Shaping a minibinder for a MerR-type domain

An arginine stands out at this site, a long, positively charged side chain on a helix it shares with two exposed methionines. It belongs to our target, an HTH merR-type domain-containing protein from an Erysipelotrichaceae bacterium.

Here is the target: MTEEQTYRSLRDKSIHLYSVSEICALTGVTRKTLFYYDRTGLLKPVCRTGSQNFKQYDAKTLMRLRMILRYREAGLHLSEIAALLDDPDCDRVSVLNQAMERMRQECDKTNDQISRLQAMIGRIQGGQ

And here is the starting minibinder, 86 residues long: PPSKDDKKLLFLGNFLLDQPFGVMSEEEEEKARKELAEKIRKFLEEENISVEEFKKDLKEGELRKLVKQFGEPLESIAFSAIEEVQ

Here is the predicted structure of the unmutated complex.
């Protein structure tokens, strides 16, 4: 089905469509981020319309974007998010455990950096 | 402007997205259920949607698909809340 046929079908069903600008205004996401999600397949527009191929999104796609952003806020990487949203055979507990372990390792690194700074402060204060 | 079907999807999805990740205590689940039931009543009145229409969509329509994406405990909260609305 062509993009024009898809657009006409959606209009015939009275489905409301959002532009890129509307999606960005509603979610706070940047145009660059939407372009990246389209290119990687994480979030595809439902069609394109007009001579300039303006991307169009529907309510279901908007909701998927909001789910993606929620998972990103939790610290998940895009590959993990895609697995959770699209793979029915995904071992969801395993994906989340791997993400947690990655974050624990990052936390340990940060704690080590804090400990080094605490030692530096102690030397300054103790070396009067 | 969004259609009636789109408004239902956005309404329920936004509520579920505002809930915390992970385990909810019984008190948190009850609070969320009561809050959702009240919000459903207000939404249905404002949008002139029958309880029957919303309940049907939740049980077998696009709202069902949305709720399933979230899973437990939010799935049970949504199904229980609509029963409190009537």
């Amino acid at each position: 089905m062509t993009e024009e046929q898809t657009y006409r079908s959606l209009r015939d069903k009275s489905i409301h469509l959002y532009s890129v600008s509307e999606i960005c205004a509603l979610t706070g996401v940047t145009r660059k981020t939407l372009f990246y999600y389209d290119r990687t397949g994480l979030l595809k527009p439902v069609c394109r319309t007009g001579s300039q191929n303006f991307k169009q999104y529907d309510a279901k796609t908007l909701m998927r974007l909001r789910m993606i952003l929620r998972y990103r806020e939790a610290g998940l990487h895009l590959s993990e998010i895609a697995a959770l949203l699209d793979d029915p055979d995904c071992d969801r507990v395993s994906v989340l455990n791997q993400a947690m372990e990655r974050m624990r390792q990052e936390c340990d690194k940060t704690n080590d950096q804090i400990s080094r700074l605490q030692a530096m402060i102690g030397r300054i204060q103790g070396g009067q | 402007p969004p259609s009636k079907d789109d408004k239902k999807l956005l309404f329920l999805g936004n509520f579920l997205l505002d809930q915390p990740f992970g385990v909810m205590s019984e008190e948190e689940e009850e609070k969320a259920r009561k809050e959702l039931a009240e919000k459903i009543r207000k939404f249905l009145e404002e949008e002139n949607i029958s309880v029957e229409e919303f309940k049907k969509d939740l049980k077998e329509g696009e709202l069902r698909k949305l709720v399933k994406q979230f899973g437990e405990p939010l799935e049970s909260i949504a199904f229980s809340a609509i029963e409190e609305v009537q």

Structures and outcomes alike are computed, not measured: each shift in binding reflects how a prediction rates that variant's interface.

Our arginine is target R70, and the methionines are M63 and M67. The binder lays its first helix along the target from A59 to R70, and the following loop reaches target A74. Its fourth helix meets target K60, M67 and L85. Each mutant is made from, and compared with, the best design so far, the incumbent.

Mutant 1 is P2→D/F21→L. Binder P2 grazes target H16 and Y18, while F21, in the loop, rests against target R70, Y71 and A74. The modelled interface holds level, so we keep the starting design. L21 retains only R70, which suggests that a smaller hydrophobic residue can serve here.

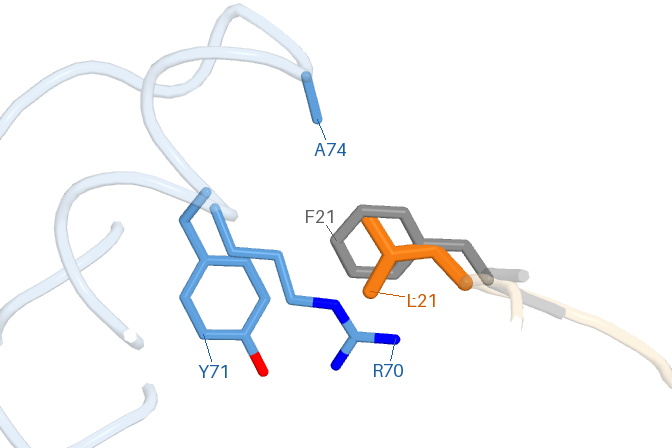
F21→L, with the old side chain in gray, the new one in orange, and target R70, Y71 and A74 in blue. These views use one predicted model apiece and draw its polar contacts as dashes; the description keeps to bonds found in a majority of the models.

Mutant 2, E29→Q, alters a second-helix residue with no lasting target contact. Predicted binding is much the same, and the incumbent stays. Q29 is also clear of the target, probably why losing the charge matters little.

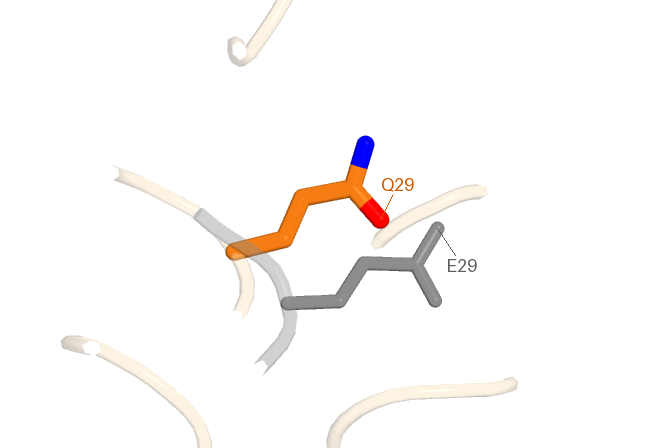
E29→Q, with no target residue near enough to draw.

Mutant 3 brings L10→M/L17→F to the first helix. Binder L10 touches target L62, and L17 lies against target R66, M67 and R70. The modelled interface improves, and both changes carry forward. M10 adds target A59 and M63, and F17 also reaches M63. Fuller coverage of this largely nonpolar patch is a likely reason, though we cannot divide the credit.

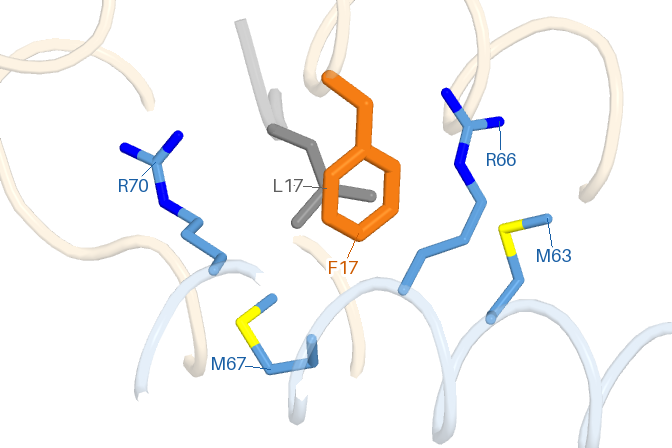
L17→F beside target M63, R66, M67 and R70.

Mutant 4 is P2→A, near the binder's amino terminus, where the proline now leans on target H16. This is expected to be a stronger binder and becomes the incumbent. A2 only brushes target S14 and H16, so its contacts do not explain the gain.

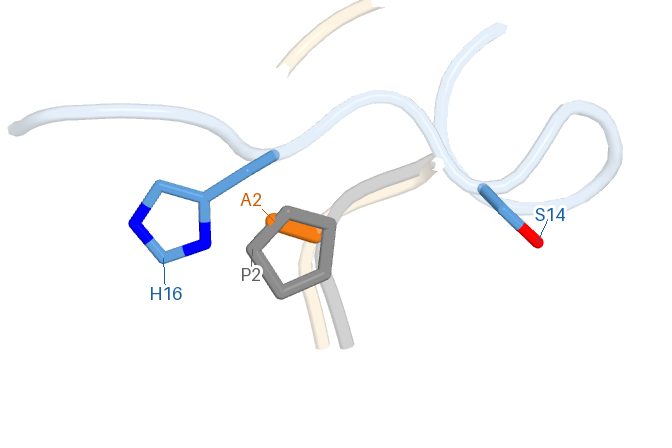
P2→A near target S14 and H16.

Mutant 5, F17→W, changes the ring seated among target M63, R66, M67 and R70. The modelled interface deteriorates sharply, and we keep F17. The binder can no longer be placed reliably, perhaps because tryptophan's double ring is too bulky for the space.

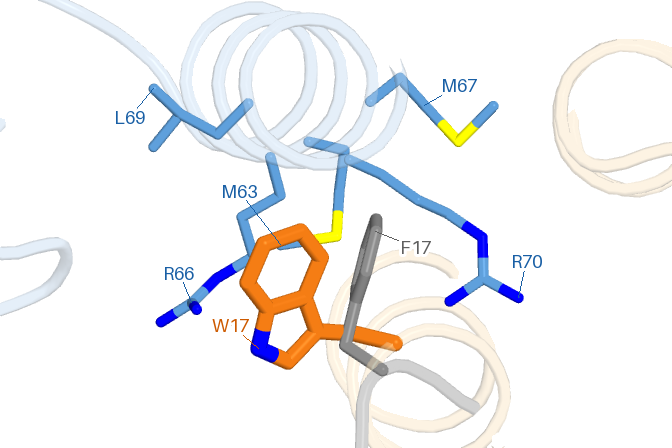
F17→W with target M63, R66, M67, L69 and R70.

Mutant 6 is P1→V/D6→Y. Binder P1 skims target S14; D6, in the first helix, touches target A59 and hydrogen-bonds to the backbone of target H16. The pair is predicted to destabilize the complex greatly and is dropped. No dependable arrangement emerges. Tyrosine might sacrifice the hydrogen bond or crowd its neighbors, but valine could contribute too.

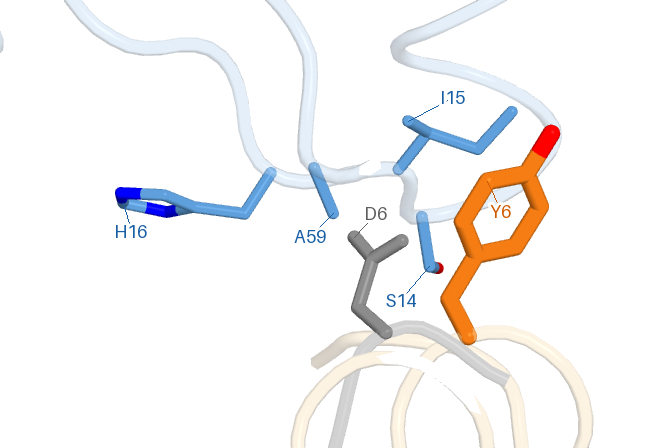
D6→Y with target S14, I15, H16 and A59.

Mutant 7, F21→Y, adds a hydroxyl to the loop ring that meets target R70 and A74. We expect a weaker binder, so phenylalanine stays. Y21 keeps R70 but loses A74, possibly because a polar tip sits poorly by that small nonpolar residue.

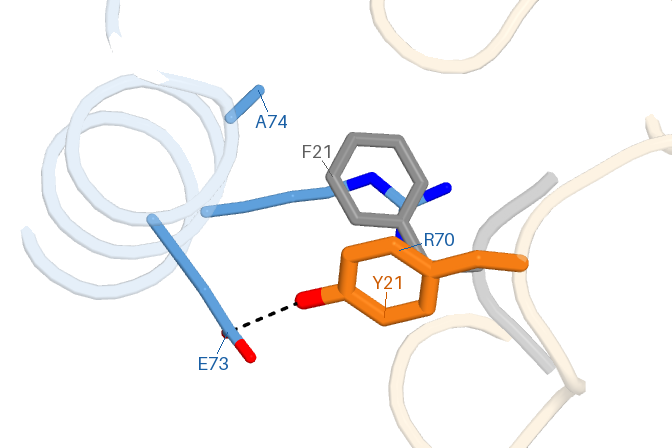
F21→Y beside target R70, E73 and A74.

Mutant 8 is N14→D/L66→E. Binder N14, in the first helix, hydrogen-bonds to target R66; binder L66, in the fourth, touches target M63. The modelled interface deteriorates severely, and neither change survives. With the binder's position uncertain, we can only suspect that burying a charge against methionine is costly, or that aspartate cannot replace the neutral amide.

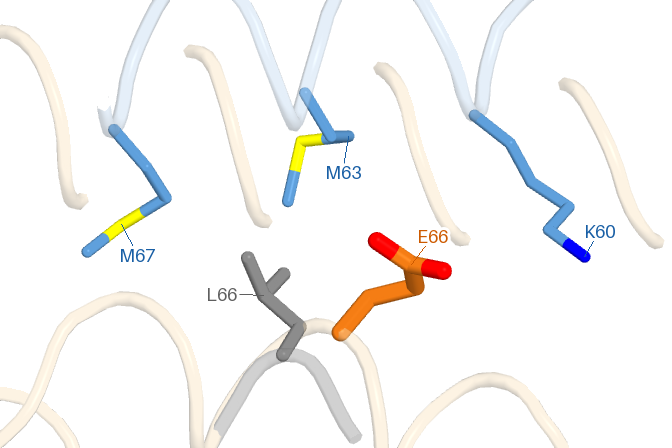
L66→E with target K60, M63 and M67.

Mutant 9, M10→Q/F17→Y, changes two residues that together span the target helix from A59 to R70. It is expected to be a far weaker binder and is set aside. There is no trustworthy placement to inspect, but both changes add polar groups where the target's methionines probably favor nonpolar company.

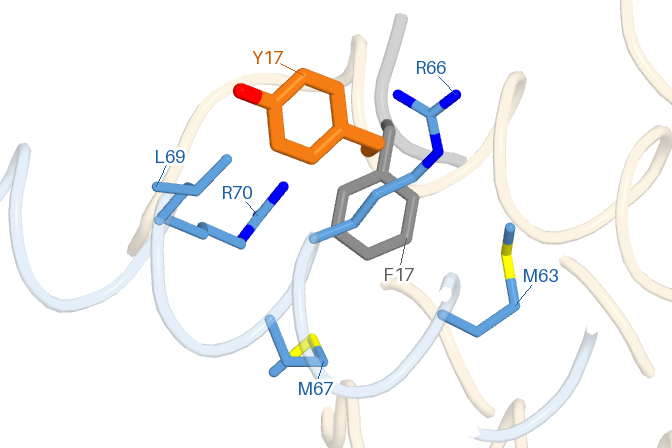
F17→Y with target M63, R66, M67, L69 and R70.

Mutant 10 is N14→K/V85→E. Binder N14 partners target R66, while V85, in the fifth helix, makes no regular target contact. Together the changes are predicted to destabilize the complex severely, and the incumbent stands. The binding arrangement is unresolved. Lysine may repel the arginine, although the glutamate might also disturb the binder's own fold.

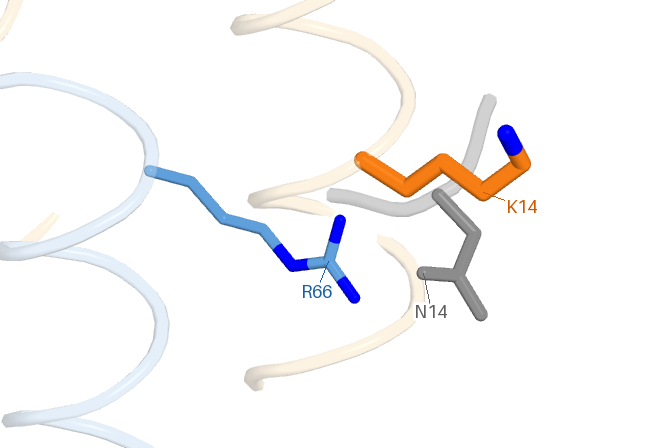
N14→K next to target R66.

Mutant 11, F17→V/F70→V, shrinks two rings. Binder F17 contacts target M63, R66, M67 and R70; binder F70, on the fourth helix, shares the last two. Predicted stability hardly moves, so the incumbent keeps its rings. V17 touches target R66 and V70 touches target M67, while backbone hydrogen bonds form to target R70 and Y71, and binder D18 gains a salt bridge to R66. These polar contacts may offset the lost packing.

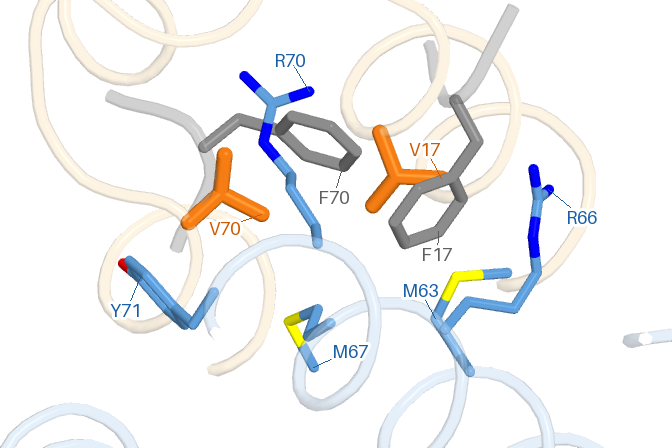
F17→V/F70→V with target M63, R66, M67, R70 and Y71.

Mutant 12 is A2→S/K68→Y. Binder A2 lightly meets target S14 and H16, and K68, on the fourth helix, has no settled target partner. The pair is predicted to stabilize the complex, giving us a new incumbent. S2 just grazes target I15, and nearby hydrogen bonds disappear, but Y68 now lies against target R92. Aromatic rings pair well with arginine's flat end, a plausible explanation, although neither change is tested alone.

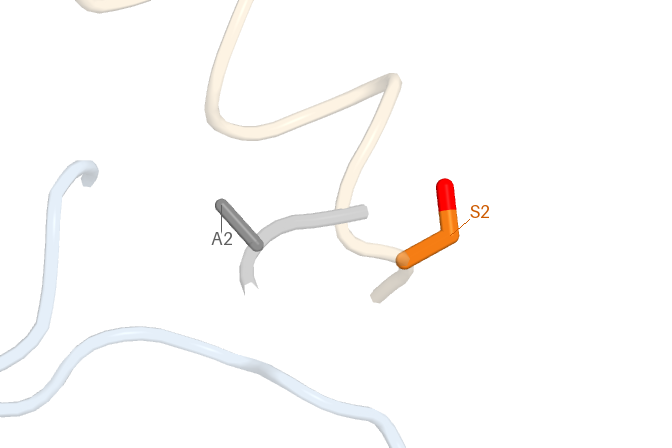
A2→S, with the old binder laid onto the new pose and no target residue close enough to draw.

Mutant 13 is Q69→E/F70→N. Binder Q69, on the fourth helix, touches target M67 and L85 and hydrogen-bonds to target Y71 and the backbone of L84; binder F70 covers target M67 and R70. The modelled interface deteriorates, and we discard the pair. E69 loses the side-chain hydrogen bonds, and N70 bonds to R70 but leaves M67. Extra polarity beside that methionine may be the cost.

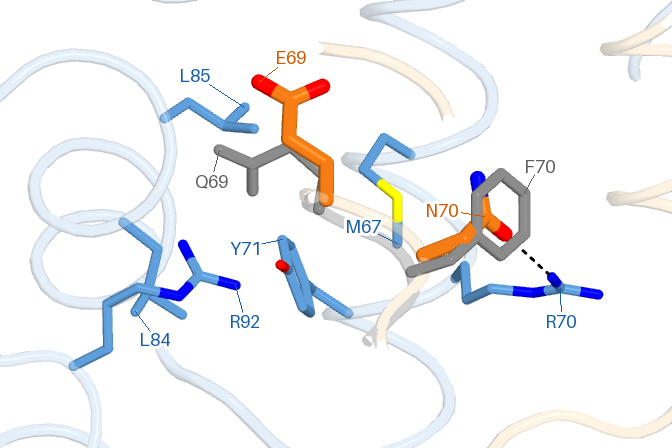
Q69→E/F70→N with target M67, R70, Y71, L84, L85 and R92.

Mutant 14, F21→K, replaces the loop ring, now resting on target R70, E73 and A74. A much weaker binder is expected, so F21 remains. The lysine loses A74 and brings its positive charge close to R70, making repulsion a likely cause.

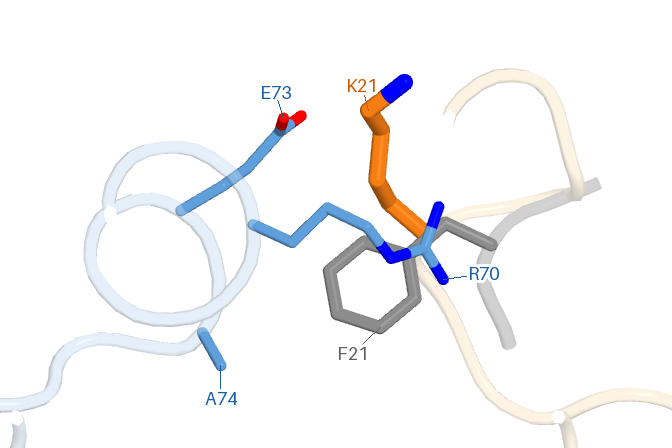
F21→K beside target R70, E73 and A74.

Mutant 15 is L9→M/F17→L. In the first helix, binder L9 meets target K60, and F17 sits among the two methionines, R66 and R70 of the target. The changes are predicted to destabilize the complex greatly, and neither is kept. M9 scarcely reaches target M63, L17 loses target M67 and R70, and binder N14 loses its bond to R66. The helix may sit less snugly, but since valine was tolerated at 17 in another pairing, ring loss alone is an incomplete explanation.

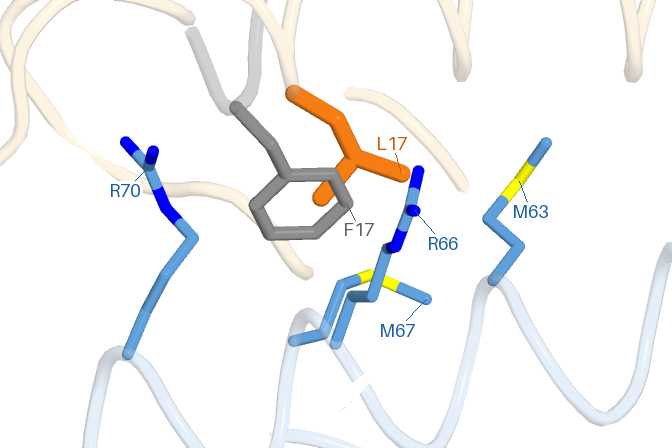
F17→L with target M63, R66, M67 and R70.

Mutant 16 is L66→V/Y68→W. Binder L66 now only brushes target M63 and M67, while Y68 leans on target R92. Here the modelled interface deteriorates steeply, leaving the incumbent in place. W68 still meets R92, but V66 is out of steady contact. Valine, shorter and less suited to helices, might unsettle the fourth helix, though the modest contact losses hardly account for so large a drop.

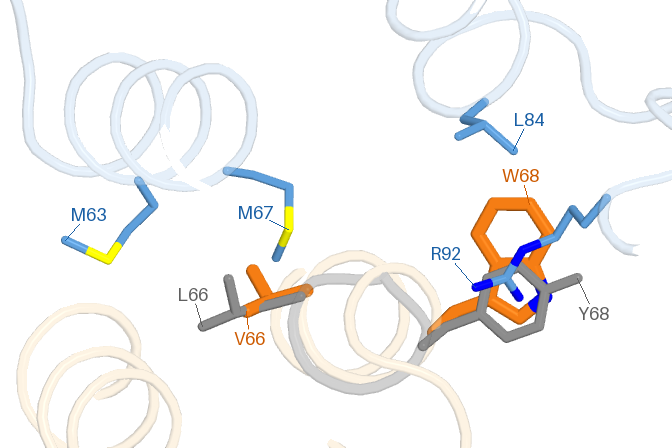
L66→V/Y68→W with target M63, M67, L84 and R92.

Mutant 17, Q69→G/F70→L, removes the side chain bonded to target Y71 and L84 and swaps the ring on target M67 and R70. The modelled interface is essentially unchanged in quality, and the incumbent stays. G69 keeps the backbone bond to Y71, and L70 keeps both of the ring's partners. Apparently the glutamine side chain is dispensable in this setting.

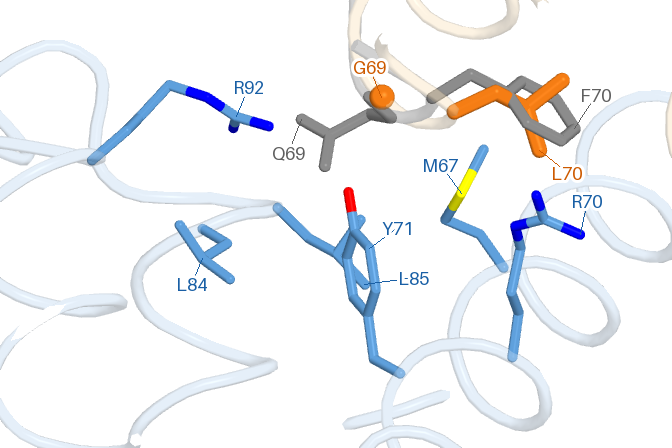
Q69→G/F70→L with target M67, R70, Y71, L84, L85 and R92.

Our best design is therefore mutant 12, which differs from the start by P2→S/L10→M/L17→F/K68→Y. Its interface is predicted with confidence, and it is expected to be a far stronger binder than the starting design.

Here is its sequence: PSSKDDKKLMFLGNFLFDQPFGVMSEEEEEKARKELAEKIRKFLEEENISVEEFKKDLKEGELRKLVYQFGEPLESIAFSAIEEVQ

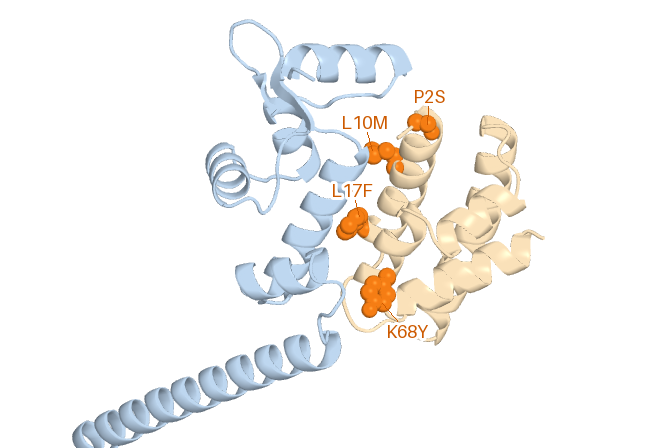
The whole final complex, with the target in pale blue, the binder in pale orange, and side chains that differ from the start as orange spheres.

So what does this target want? The predictions favor nonpolar cover over its helix from A59 to R70, supplied by binder M10 and F17. Around that core, they favor a hydrophobic residue at binder position 21 beside target R70, and another at binder position 70 against target M67; phenylalanine serves at both, and leucine appears tolerated. The favored design also sets binder Y68 against target R92 and retains binder D6, L9, N14 and L66, though the evidence for each comes from paired changes.

The predictions disfavor tryptophan at binder position 17 and tyrosine or lysine at 21. More tentatively, they argue against a charge at binder position 14 and against adding polar side chains over the target's two methionines.